Target, the 4'-phosphopantetheinyl transferase from Actinomycetes: MRETFEDADPELVLMESERAQLGRVGEERAREFATARACARAALSDIGHPPVPLLRGEHGHPDWPHGVVGSLTHCRGYRAAAVAPAAQWRAVGIDAEPHEPLPEGVLSFIASPEESALVAQLMAARRGIHWDTVLFSAKESIYKAWFAFTGERLGFGDARVVIDGSRRTFAARILAAPSTGQGRRLPRRDDGVSGRIGVSRGLVLTAVSIGWGRSSSEPPAFRDERAS

Starting design, an 86-residue minibinder: MKKVYRFYNPEVGLDIVLVEGEGVNATLGGKEIDADVPDVIEDKEDASYALIWIAVYLRFDPELSKEDKKKVIKEILEFMEEVLSQ

The site mixes hydrophobic and charged surfaces. Binder helix 1 lies against the target's Phe136, Glu140 and Phe156, and helix 2 covers its Pro103, Val106 and Phe109. An acidic binder loop runs past the target's His59, Lys144 and Arg153. All structures and changes in binding here are computational predictions, and none has been checked by measurement.

E42D, in the binder loop, leaves predicted affinity about where it starts. The shorter aspartate keeps the salt bridge to target Arg153 but no longer rests against it, while binder Asp34 gains a hydrogen bond to target His74. The starting design remains the running best.

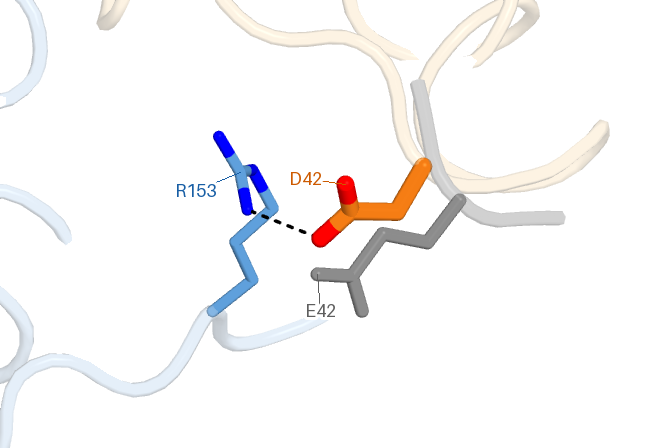
E42D beside target Arg153, with the old side chain gray, the new one orange and target residues blue. Here and below, any dashes link polar atoms that lie close in one sampled model; the text goes by what most predictions agree on, which may be fewer bonds.

D39E is predicted to bind about as well as the running best and is not kept. The longer loop residue still touches target His59 and adds a hydrogen bond to the Gly60 backbone. Elsewhere, binder Trp53 loses contact with target Phe136, which may offset the gain.

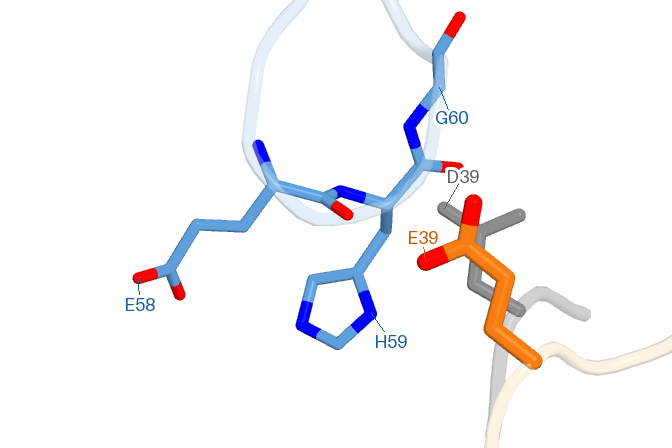
D39E with target Glu58, His59 and Gly60.

With V56R/L77F, the modelled interaction gets far weaker, and both substitutions are dropped. Binder Val56 in helix 1 normally meets target Phe136, and Leu77 in helix 2 meets Gly105, Val106 and Phe109. The mutant cannot be placed reliably, so its contacts are unknown. A buried charge or an oversized ring could each disrupt this hydrophobic patch.

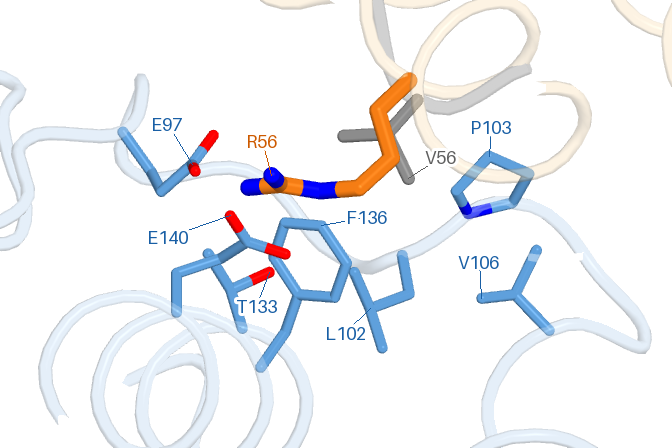
V56R laid onto the earlier design's pose, among target Glu97, Leu102, Pro103, Val106, Phe136 and Glu140.

I52V, in helix 1, is about level by the score and is set aside. Valine retains target Phe156 but gives up Phe109 and Ile110, and binder Asp39 leaves target His59. The extra reach of isoleucine appears dispensable.

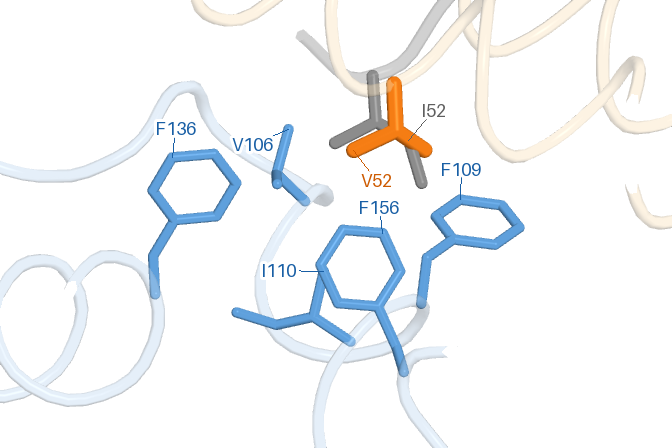
I52V with target Val106, Phe109, Ile110, Phe136 and Phe156.

Predicted affinity decreases sharply for R59M/L77V, so the running best stands. Binder Arg59 in helix 1 originally touches target Pro103 and hydrogen-bonds to the Pro101 backbone. Methionine removes its charge, while valine at 77 may fall short of the target's Val106 and Phe109. No dependable bound structure emerges to show which matters.

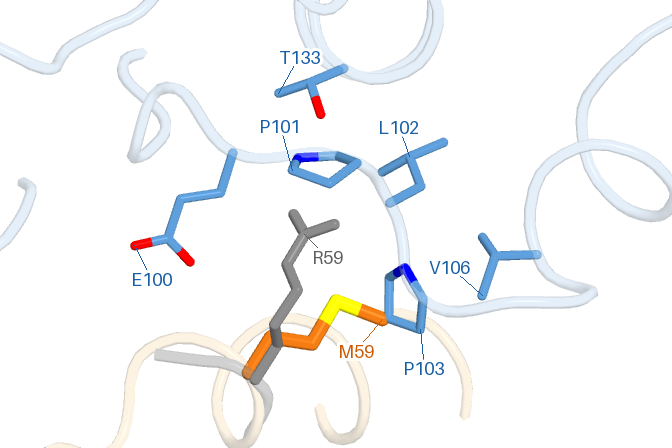
R59M laid onto the earlier design's pose, near target Glu100, Pro101, Leu102 and Pro103.

Y49W/L77H is predicted to bind far worse and is discarded. Binder Tyr49 in helix 1 hydrogen-bonds to target Glu140 and lies against Tyr143 and Phe156, but the mutant's placement is too uncertain for comparison. Polar histidine plausibly suits the hydrophobic surroundings of Leu77 poorly, although this pair cannot separate the two effects.

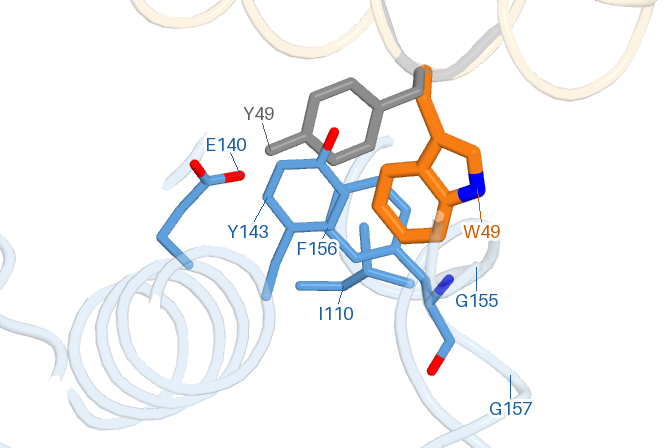
Y49W laid onto the earlier design's pose, near target Ile110, Glu140, Tyr143 and Phe156.

D36W/M80Y is far inferior by the score and is not carried forward. Tryptophan cannot make the salt bridge that loop residue Asp36 forms with target Lys144, and tyrosine adds bulk where Met80 of helix 2 meets target Phe109. Either could be responsible, and there is no trustworthy pose to inspect.

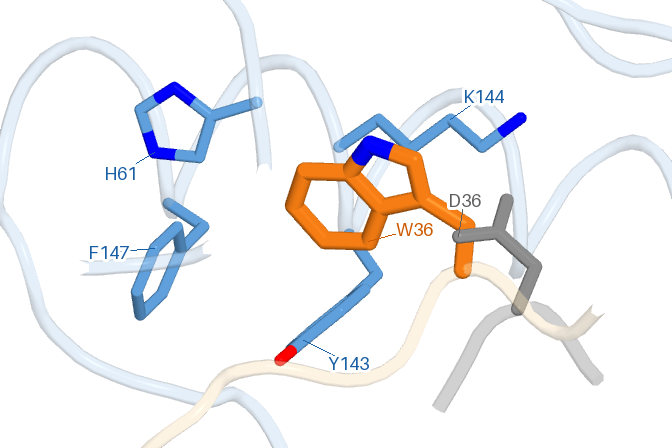
D36W with target His61, Tyr143, Lys144 and Phe147.

W53K increases predicted affinity greatly and becomes the running best. In helix 1, tryptophan lies against target Phe136 and Glu140 without balancing the latter's charge. Lysine gives up Phe136, stays against Glu140 and forms a salt bridge with it. With the target's Asp95 and Glu97 also nearby, this acidic pocket seems to suit a flexible cation much better than a large aromatic ring.

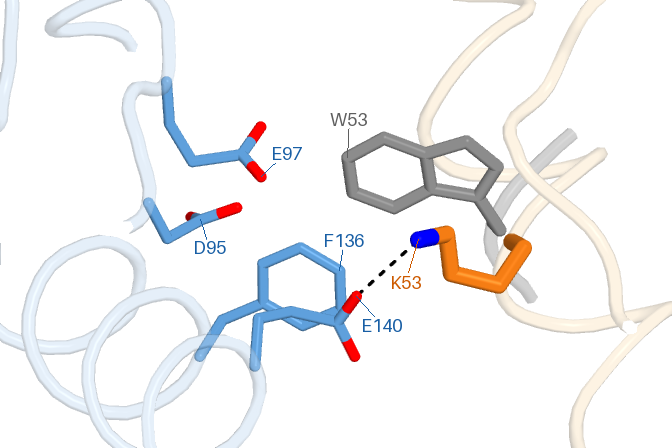
W53K among target Asp95, Glu97, Phe136 and Glu140.

A26F/M80V makes little difference to the modelled interaction, and the pair is not kept. Binder position 26, in strand 3, has no consistent target contact with either side chain. Valine at 80 reaches target Phe109 as methionine does, while binder Ile52 trades target Ile110 for Phe109.

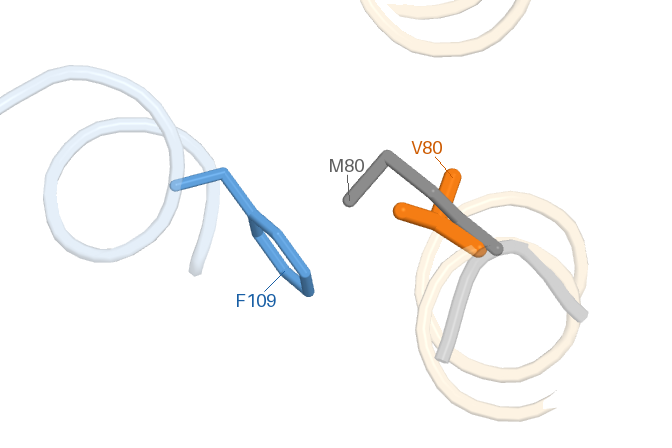
M80V beside target Phe109.

R59K/F60S is predicted to bind better, and both helix 1 substitutions join the running best. Lys59 keeps only target Pro103, losing the arginine's current contacts with Glu97, Pro101 and Leu102. Phe60 leans on target Arg76 and Pro98, whereas serine keeps Pro98 and hydrogen-bonds to Arg76 through both backbone and side chain. Binder Tyr57 also gains hydrogen bonds and packing with Arg76. Removing the ring may make room for this polar network, though neither substitution is tested alone.

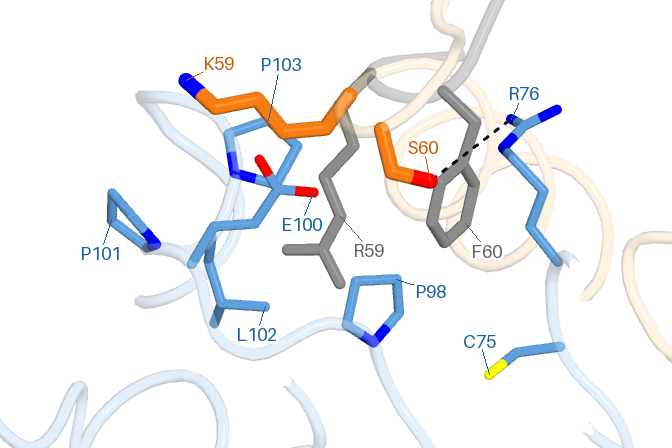
R59K/F60S with target Arg76, Pro98, Glu100, Pro101, Leu102 and Pro103.

For Y57F, predicted affinity is essentially unchanged, and tyrosine stays. Without its hydroxyl, this helix 1 residue only grazes target Arg76 and no longer hydrogen-bonds to it. Those bonds from Tyr57 therefore seem to contribute little.

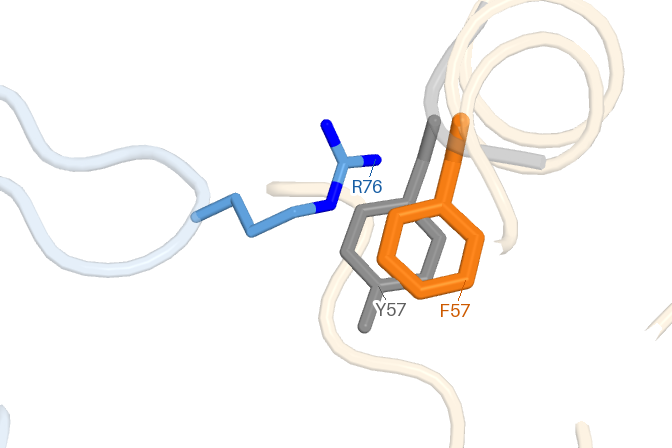
Y57F beside target Arg76.

The modelled interaction gets stronger with Y49W/M80V, which becomes the running best. Trp49 stays against target Glu140 and Phe156, leaves Tyr143, and exchanges the hydrogen bond to Glu140 for one to the Leu154 backbone. Val80 holds on to target Phe109. In the binder loop, Asp34 and Asp36 gain hydrogen bonds to target His74, and Asp36 another to Thr73. Binder Asp39 loses its packing with His59 and its bond to Gly60, and Lys53 its packing with Glu140.

Since M80V is about neutral alongside A26F, tryptophan is the likelier contributor, though this is not isolated. The result also suggests that L77H drives the loss in Y49W/L77H, with the caveat that the background has changed.

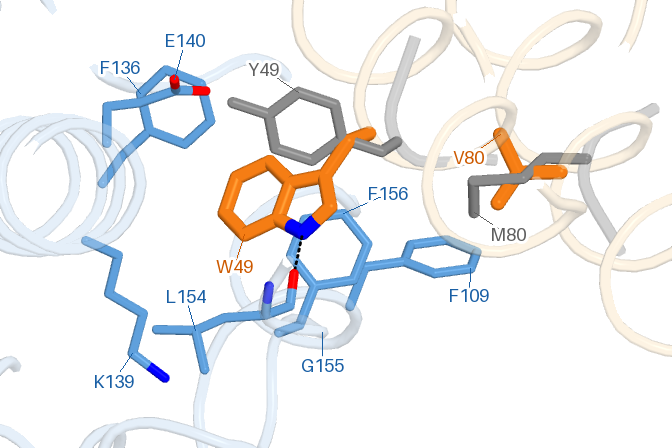
Y49W/M80V with target Phe109, Phe136, Glu140, Leu154 and Phe156.

Predicted affinity is far lower for D36N/K59M, and neither substitution is retained. Asn36 still touches target His74 but loses the Lys144 salt bridge and the hydrogen bonds to Thr73 and His74. Met59 keeps target Pro103 but loses the bonds to the Pro101 and Leu102 backbones. Binder Asp34, Val56 and Pro62 also shed contacts. Relieving the like-charge approach to target Asp95 and restoring binder Lys53's bridge to Glu140 apparently cannot compensate.

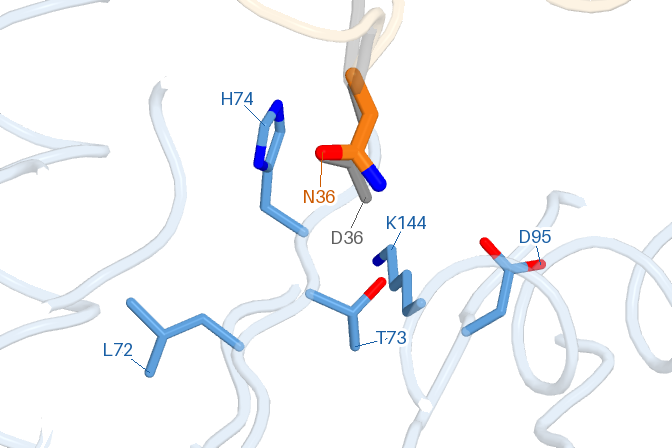
D36N with target Leu72, Thr73, His74, Asp95 and Lys144.

D34H/K59A roughly ties the running best by the score and does not replace it. In the loop, His34 turns a like-charge approach to target Glu32 into a hydrogen bond and settles against Arg29, Glu32 and His74. The binder's own Glu32 gains a salt bridge to target Arg29. Ala59 loses the lysine's hydrogen bonds and merely brushes target Glu100 and Pro103. A gain and a loss may cancel, or both may be small.

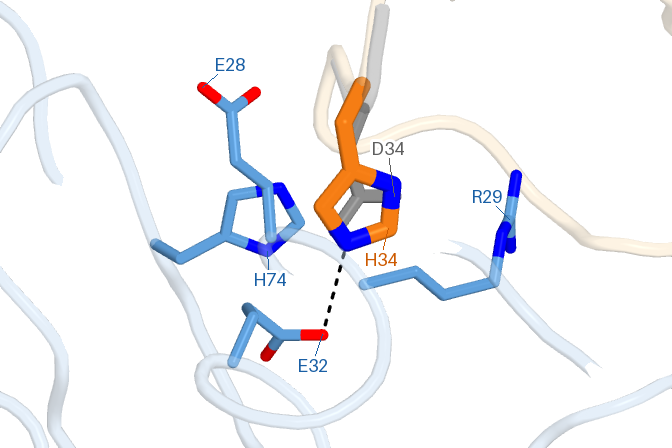
D34H with target Glu28, Arg29, Glu32 and His74.

A35S is predicted to bind about equally well, so alanine stays in the loop. Serine turns a glancing contact with target His74 into a backbone hydrogen bond, but binder Asp34 and Asp36 each lose a bond to that histidine. The bonding appears simply to be redistributed.

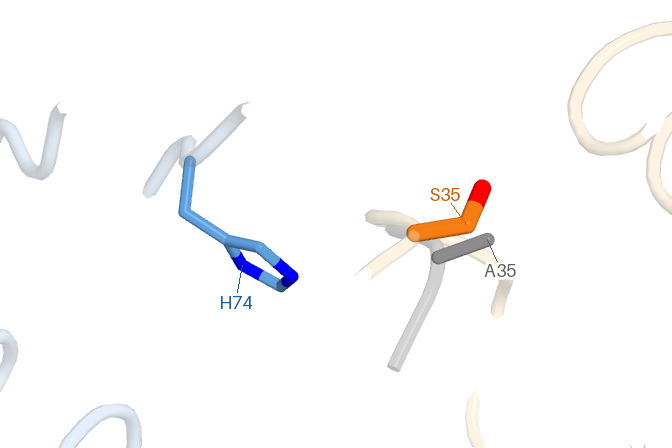
A35S beside target His74.

Predicted affinity decreases with D36Y/W49F, leaving the running best in place. Tyr36 lies against target His74 and Lys144 and bonds to the Leu72 backbone, but lacks the aspartate's salt bridge and its bonds to Thr73 and His74. Phe49 touches target Tyr143 and Phe156 and has no side-chain donor for Leu154. Other loop contacts shift as well. Lost polar interactions at either position could explain the decline.

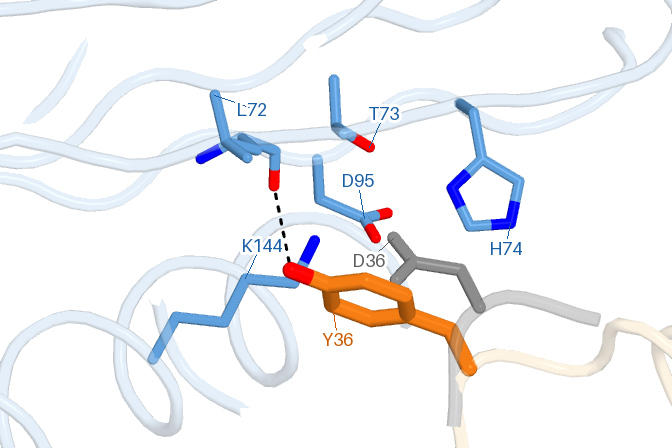
D36Y with target Leu72, Thr73, His74, Asp95 and Lys144.

The overall best design is Y49W/W53K/R59K/F60S/M80V. It is predicted to bind far better than the start, with a confidently modelled interface.

Its sequence: MKKVYRFYNPEVGLDIVLVEGEGVNATLGGKEIDADVPDVIEDKEDASWALIKIAVYLKSDPELSKEDKKKVIKEILEFVEEVLSQ

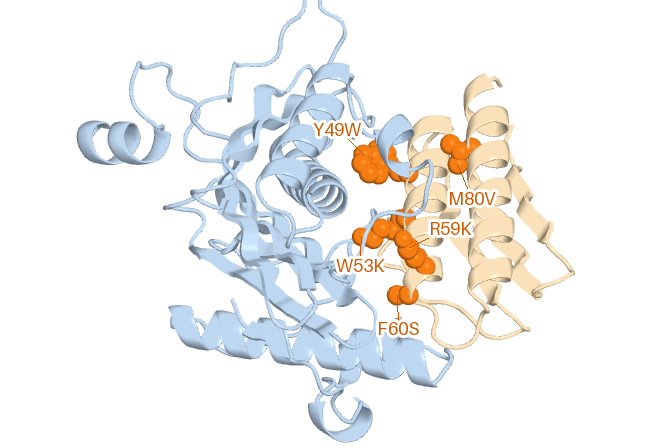
The whole final complex, with the target pale blue, the binder pale orange and side chains that differ from the start as orange spheres.

The predictions favor, most clearly, lysine over tryptophan at binder position 53, facing the target's acidic Asp95, Glu97 and Glu140. In the final model it bridges the first two. Evidence from paired substitutions also favors tryptophan at 49, combining packing on target Phe156 with a bond to Leu154, and a small polar residue at 60 beside target Arg76, together with lysine at 59. Aspartate at 36, opposite target Lys144, and leucine at 77, over Val106 and Phe109, look worth preserving: every mutant replacing either has lower predicted affinity, though each carries a second substitution.

Modest changes appear tolerated at binder positions 35, 39, 42, 52 and 57, and valine suffices at 80. With the same caution about pairs, the predictions argue against arginine at 56, methionine at 59 and tyrosine at 80. They favor aliphatic side chains over the target's Val106 and Phe109 patch, with complementary charges at its acidic pocket and Lys144.